The binder covered a patch of a bacterial SRPBCC family protein made of several strands, their connecting loops and a neighboring helix. Aromatic and aliphatic side chains shared this surface with a few charged ones. All structures here were modeled, and every effect on binding is a prediction drawn from them, not a measurement.

Target sequence: MRIRRRVSIEAAPETVWDVITDLRRASEWAPGFDDYPFISPDWPQQGSKATWRYHAGPLSFDFDLTITESLRGEALQITNRSLFGQGLEVYSFTNSGGITTVWYDGSDQPNEARLIEMMDRTMAGLKTYCERRAKEGSA

Starting binder, an 88-residue miniprotein and the first parent sequence: MKTKEELIKEIREFLKDVVKAVLESGGNLSEEDKKRIKRRAEKLRAELKEVSGPDEVFREVMREVKESGNDEARKALANYMLDFGPDN

The predicted pose of the binder on its target:
């Protein structure tokens, strides 16, 4: 099962890439991205690892992440492993005229309307956050 | 005040109830069932915040599902996670 999405963001591709990979601040633009029992010191370098813990009420779901490609502002590939299996998430970045297009390709993902809807909300949050930060001058 | 062991037991019962409800609805919980599940989830979440070392609770609740290989339960939990996770 495969999910493909894209979003256009008025920010530099390095800014968008930095926002996606800054796990400790992810909750500022993506609800539920606020608990990381482990982030390796070399994150987000290629081969680095993190564990994301997602809370839905009293139940928690751990996602073990490994970065398999890391090119700032150009590419990011992450494998994930969880109760639900293993998946590959591929991000690529193109920029034209001050607009970055982020291309997401999630292979081995369940092709469900719920997951697509969640991805669309998350991508919209990313867009809003990055554009606000670009206008205010990121700190 | 509940012990960690009592809380693990109650959350496991919650998990079984959720899996059953999701499977019986064909993955399309009624609004009444969603409200009931959300209310119980919020209560258990609040109680969990009062326990020291909650990582043990998370691991013990999920241990049986991980070890059993029950694909129907795993699919139902994927639906739960997507329906009852943070929306903000």

## Round 1

Were the binder to take glutamine in place of Arg45, asparagine in place of Phe58, isoleucine in place of Leu77 and alanine in place of Tyr80, predicted binding would fall. Tyr80 had hydrogen-bonded to the backbone of target Ala56 and rested on target Leu59 and Phe61; alanine made no lasting contact. New hydrogen bonds from Asn58 to target Ser60 apparently could not compensate.

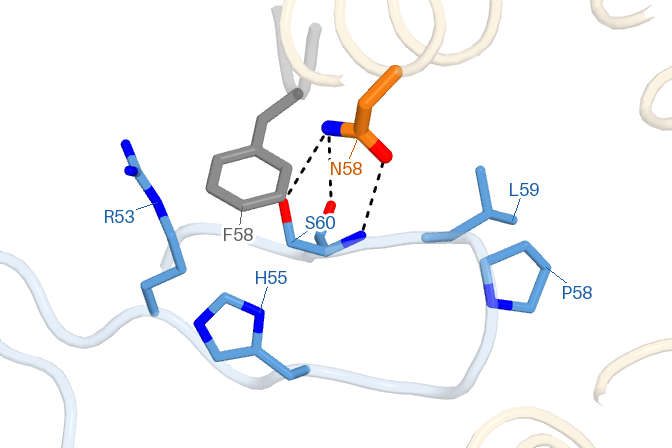
Asparagine in place of Phe58 near target His55 and Ser60, with the old side chain gray, the new orange and target residues blue. Dashes in these pictures mark polar contacts in a single prediction; the text goes by what most predictions agree on, which may be fewer bonds.

## Round 2

Aspartate in place of Lys66, serine in place of Ala78, isoleucine in place of Met81 and arginine in place of Leu82 left the predicted hold far looser. No reliable bound structure emerged. Met81 had nestled among target Tyr54, Phe61, Phe63 and Phe84, an aromatic cluster that may suit a flexible chain better than a branched one.

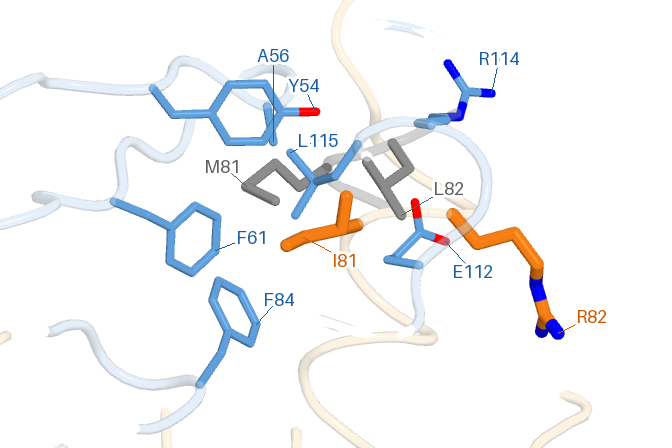
Isoleucine in place of Met81 and arginine in place of Leu82, near target Phe61 and Arg114.

## Round 3

With valine in place of Ile11, serine in place of Asn28 and lysine in place of Arg74, predicted binding stayed about level, and the parent sequence was kept. Lysine lay against target Leu83 as arginine had. Val11 lost touch with target Pro58, but binder Ile37 and Ala41 gained it.

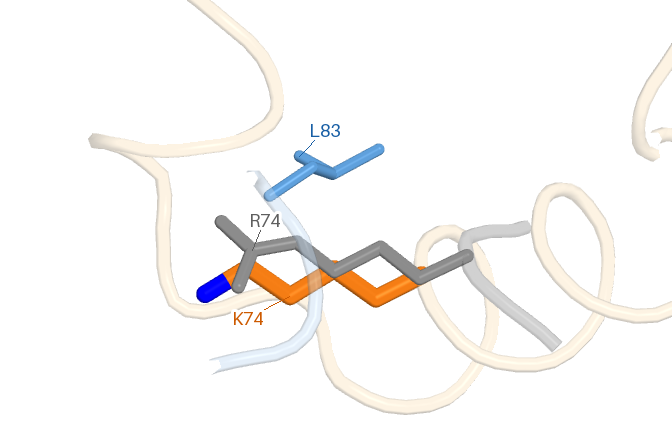
Lysine in place of Arg74, beside target Leu83.

## Round 4

All told, the variant with leucine in place of Arg74, methionine in place of Leu82 and tryptophan in place of Asp83 was predicted to bind more weakly. Tryptophan still touched target Arg114 but could not replace aspartate's salt bridge to it, a plausible cost.

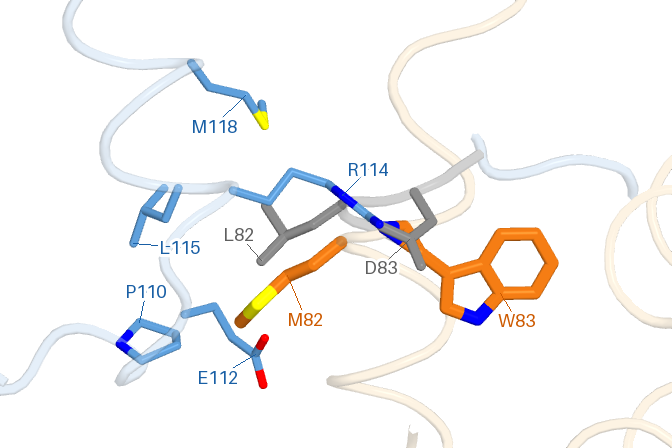
Methionine in place of Leu82 and tryptophan in place of Asp83, near target Glu112 and Arg114.

## Round 5

Set against the parent sequence, a variant with leucine in place of Phe14, valine in place of Arg45 and arginine in place of Met81 was far inferior in predicted binding. Its placement was uncertain. Burying a charge in the aromatic cluster around binder position 81 would probably be costly.

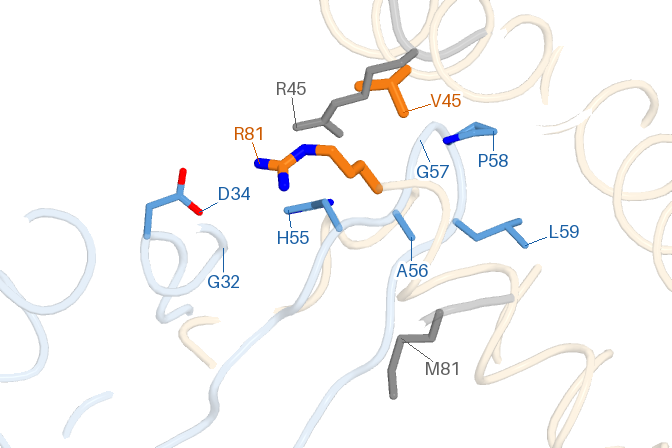
Arginine in place of Met81 and valine in place of Arg45, overlaid on the earlier pose near target His55 and Pro58.

## Round 6

Were the binder given phenylalanine in place of Val61, tryptophan in place of Val65, glutamine in place of Arg74 and leucine in place of Pro86, predicted binding would drop steeply. The complex could not be modeled reliably. Val65 had met target Leu83, and two large rings replacing valines may have crowded the binder's third helix.

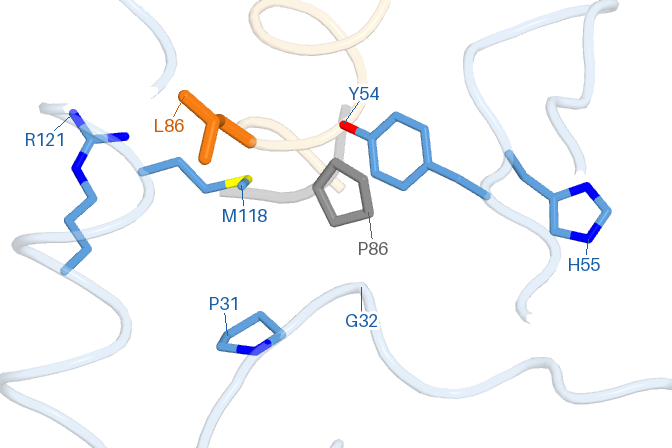
Leucine in place of Pro86, near target Gly32 and Tyr54.

## Round 7

Leucine in place of Phe58, phenylalanine in place of Tyr80 and tryptophan in place of Phe84 left the predicted grip much looser. No dependable arrangement was found. Phenylalanine lacks the hydroxyl with which Tyr80 presumably bonded to target Ala56, though that loss was not tested alone.

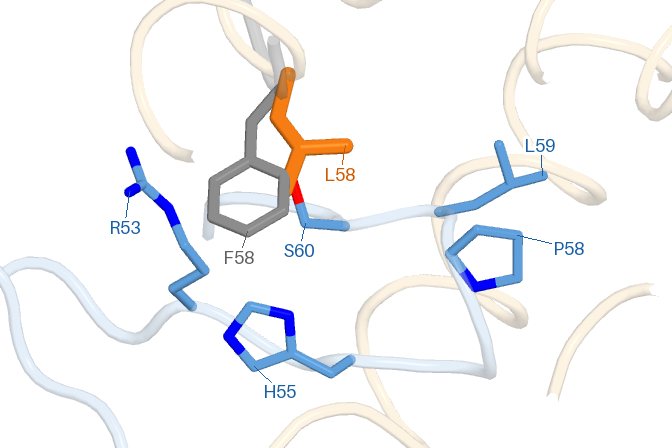
Leucine in place of Phe58, overlaid on the earlier pose near target His55 and Ser60.

## Round 8

Glutamine in place of Phe14, tryptophan in place of Asn28, serine in place of Arg74 and methionine in place of Ala78 sent predicted binding sharply down. Gln14 kept target Pro58 but lost Leu59, and Ser74 only grazed target Leu83. Trp28 reached target Arg114, while binder Gly27 lost its hydrogen bond there.

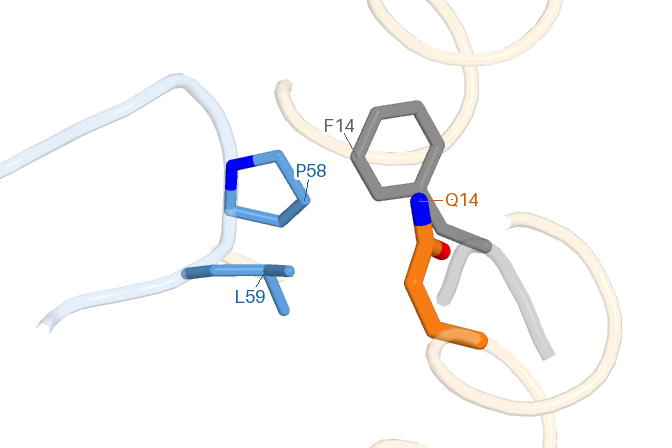
Glutamine in place of Phe14, beside target Pro58 and Leu59.

## Round 9

Overall, the variant with isoleucine in place of Leu15, phenylalanine in place of Leu44 and threonine in place of Met81 was predicted to bind far more weakly. It had no trustworthy bound position. The leucines had covered target Leu59 and Pro58, and threonine was probably too short and polar for methionine's aromatic niche.

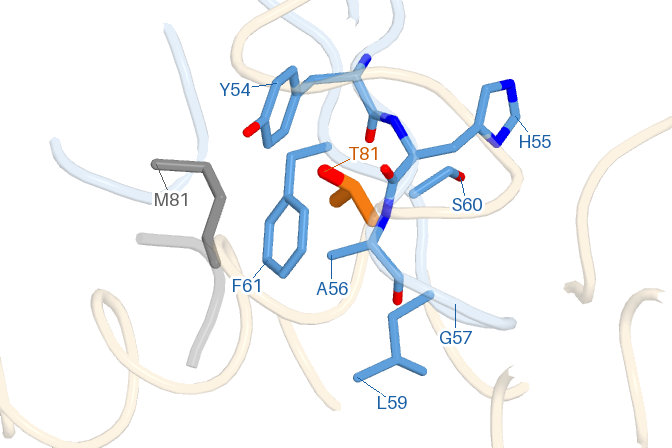
Threonine in place of Met81, overlaid on the earlier pose near target Tyr54 and Phe61.

## Round 10

Compared with the parent sequence, a variant with alanine in place of Phe14, proline in place of Gly27 and leucine in place of Phe58 was much inferior in modeled binding. Alanine reached neither target Pro58 nor Leu59, and proline gave up glycine's backbone bond to target Arg114. Leu58 shifted to target Leu59.

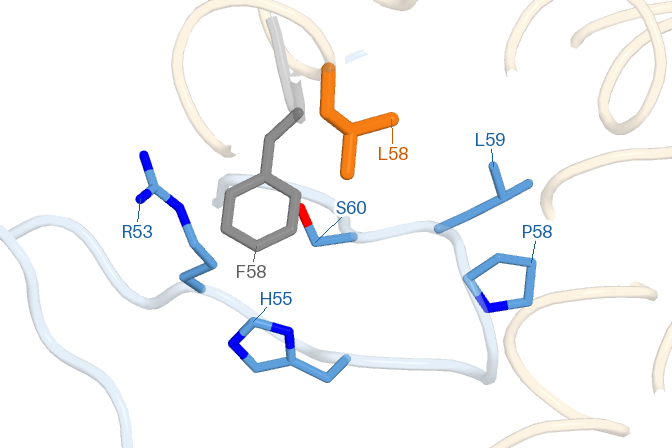
Leucine in place of Phe58, near target His55 and Leu59.

## Round 11

Were the binder to carry isoleucine in place of Ala41, asparagine in place of Arg45, glycine in place of Ala78 and arginine in place of Phe84, a large loss of binding would be expected. The model settled on no clear complex. Ala78 had touched target Phe84; glycine offers no side chain and tends to destabilize helices.

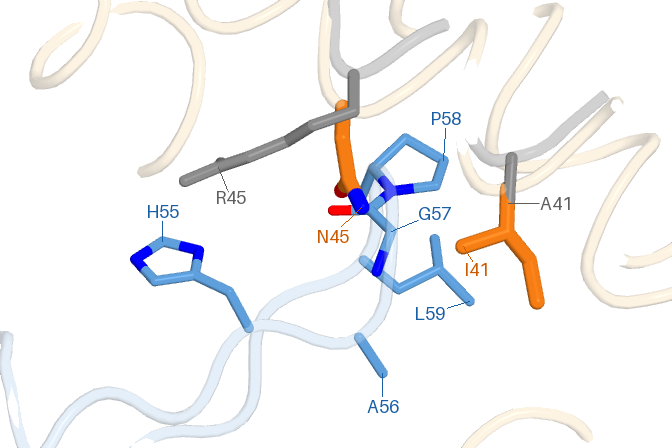
Asparagine in place of Arg45 and isoleucine in place of Ala41, overlaid on the earlier pose near target Gly57 and Pro58.

## Round 12

Valine in place of Phe14, phenylalanine in place of Ala41 and isoleucine in place of Arg74 greatly loosened the predicted hold. Phe41 took over target Pro58 and Leu59 from position 14, but binder Ile11, Leu15 and Leu44 lost those contacts, suggesting that the new ring displaced its neighbors.

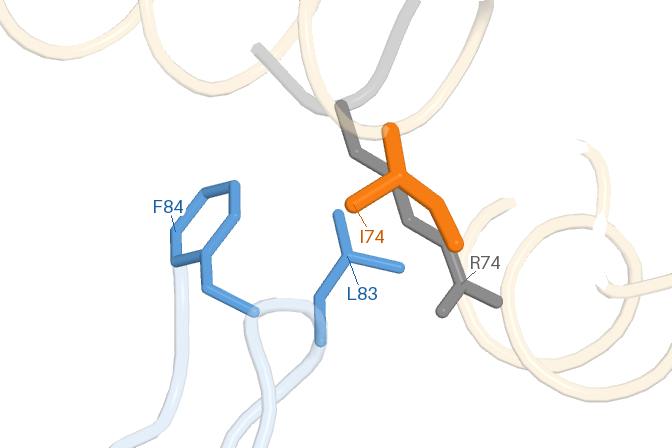
Isoleucine in place of Arg74, beside target Leu83 and Phe84.

## Round 13

With tyrosine in place of Phe14, glutamate in place of Arg59, tyrosine in place of Phe84 and leucine in place of Pro86, predicted binding went up. This became the parent sequence.

Tyr14 kept the contacts with target Pro58 and Leu59. Glu59 formed a salt bridge with target Arg53, which arginine would tend to repel. Tyr84 hydrogen-bonded to the backbone of target Gly57, which phenylalanine had only brushed. Leu86 left proline's site by target Gly32 and Tyr54 for the target helix, meeting Arg114, Glu117 and Met118 and bonding through its backbone to Arg121. No single change could be credited, and the same leucine had not rescued round 6.

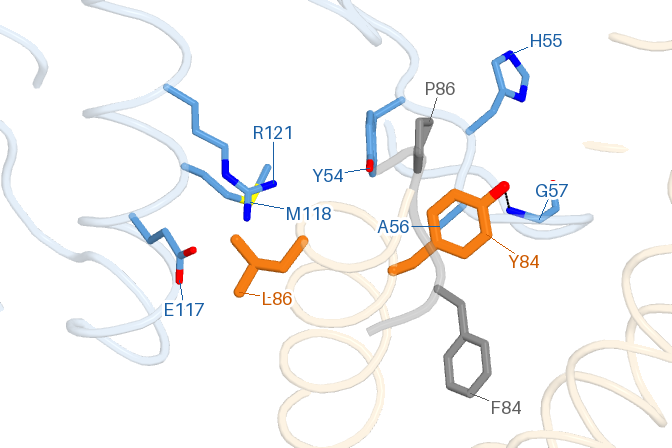
Leucine in place of Pro86 and tyrosine in place of Phe84 near target Gly57 and Met118, with the old binder overlaid on the new pose.

## Round 14

Taken together, serine in place of Gly27, glutamine in place of Leu44 and arginine in place of Leu86 gave far weaker predicted binding. The binder could not be placed with confidence. Arg86 may have been repelled by target Arg114 and Arg121, and glutamine was a more polar partner for target Pro58.

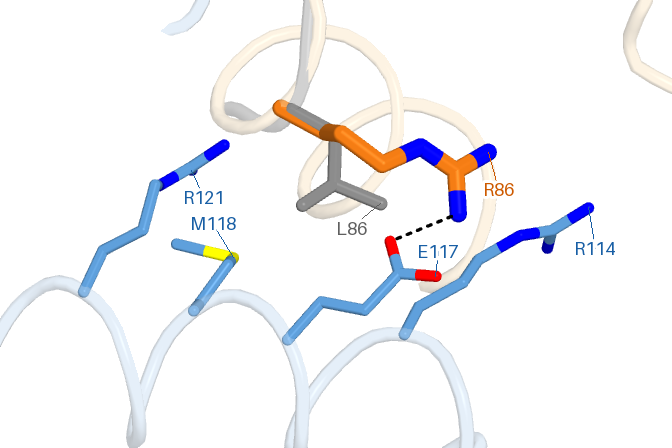
Arginine in place of Leu86, near target Arg114 and Arg121.

## Round 15

Against the parent sequence, a variant with valine in place of each of Leu48, Leu77 and Leu86, and alanine in place of Leu82, was far inferior in predicted binding. No convincing complex resulted. The leucines had touched target Pro58, Phe61, Met118 and Arg114, among others, and shorter chains probably left gaps.

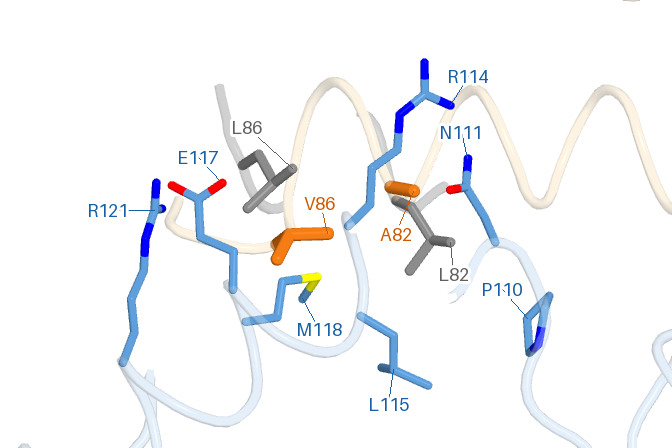
Valine in place of Leu86 and alanine in place of Leu82, overlaid on the earlier pose near target Arg114 and Met118.

## Round 16

Were the binder to adopt methionine in place of Ala41, histidine in place of Phe58 and tryptophan in place of Lys66, predicted binding would suffer badly. The bound arrangement was unresolved. Phe58 had lain on target His55 and Ser60 while the other two were marginal, and the contacts did not explain so large a loss.

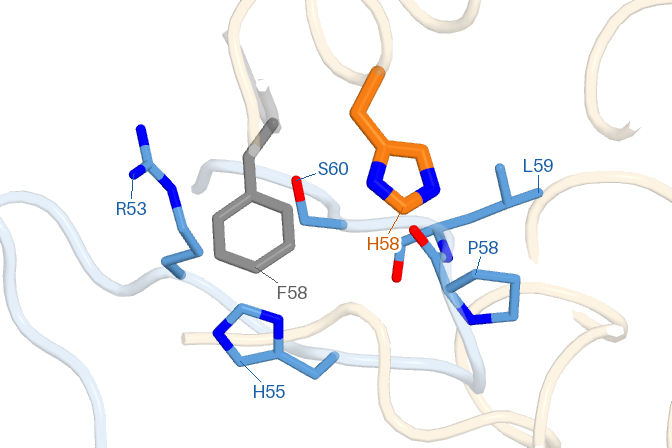
Histidine in place of Phe58, overlaid on the earlier pose near target His55 and Ser60.

## Round 17

Glutamate in place of Arg45, isoleucine in place of Phe58 and tyrosine in place of Gly85 left the predicted hold tighter. All three were carried into the new parent sequence.

Glycine had merely skimmed the surface, whereas Tyr85 lay against target Phe33, Tyr54 and Met118 and hydrogen-bonded to the backbone of target Pro31. Filling that space was a likely benefit, though it was not isolated. Glu45 stayed on target Gly57 and Pro58 without arginine's hydrogen bond, and Ile58 traded target His55 for Leu59.

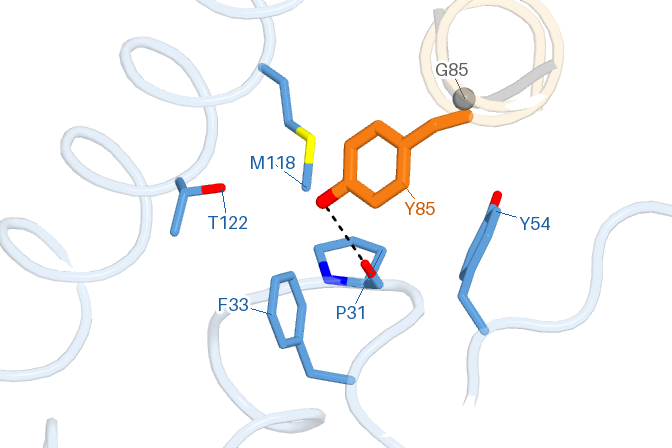
Tyrosine in place of Gly85, among target Pro31, Phe33, Tyr54 and Met118.

## Round 18

Glutamine in place of Glu45, arginine in place of Tyr84 and glutamate in place of Tyr85 took predicted binding far down. Arg84 kept only target Ala56, and Glu85 lost target Pro31 and Phe33. New hydrogen bonds, from Gln45 to target Gly57 and Glu85 to target Tyr54, seemingly could not replace two well-seated rings.

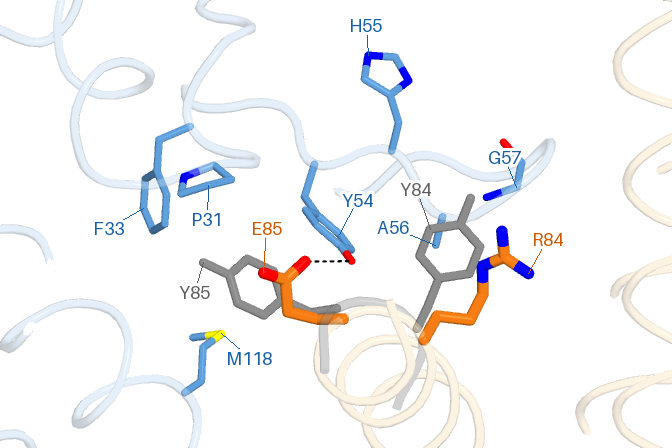
Glutamate in place of Tyr85 and arginine in place of Tyr84, near target Phe33, Tyr54 and Ala56.

## What the predictions favor

The best design came from round 17 and combined Tyr14, Glu45, Ile58, Glu59, Tyr84, Tyr85 and Leu86.

Final sequence: MKTKEELIKEIREYLKDVVKAVLESGGNLSEEDKKRIKRRAEKLEAELKEVSGPDEVIEEVMREVKESGNDEARKALANYMLDYYLDN

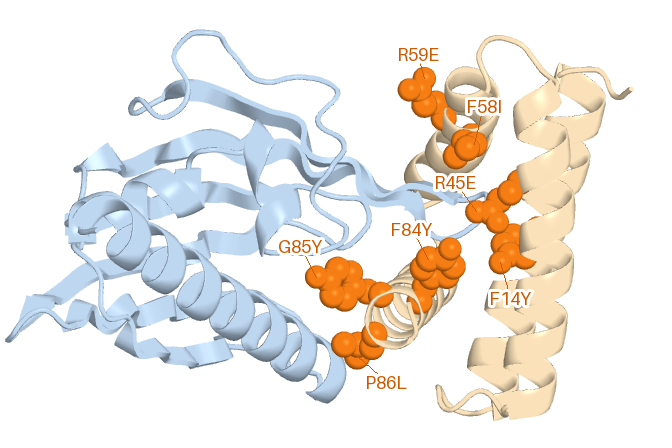
The final complex, with the target pale blue, the binder pale orange and side chains that differ from the start as orange spheres.

Because changes always came in groups, preferences at single positions remain inferences. The predictions favored an interface centered on the binder's fourth helix: methionine at 81 in the target's aromatic cluster, leucines at 82 and 86 against the target helix, and tyrosines at 80, 84 and 85, each pairing ring contact with a hydrogen bond to target backbone. They also favored an aromatic ring at binder position 14 and leucines at 15, 44 and 48 around target Pro58 and Leu59. Acidic side chains suited the target's arginines, with binder Asp55 and Glu59 facing Arg53, and Asp83 facing Arg114.

Variants that shrank these hydrophobic anchors, put charges in their place or added bulk at binder position 41 were predicted to bind worse. Extra size appeared most useful where there was room for it, as at binder position 85.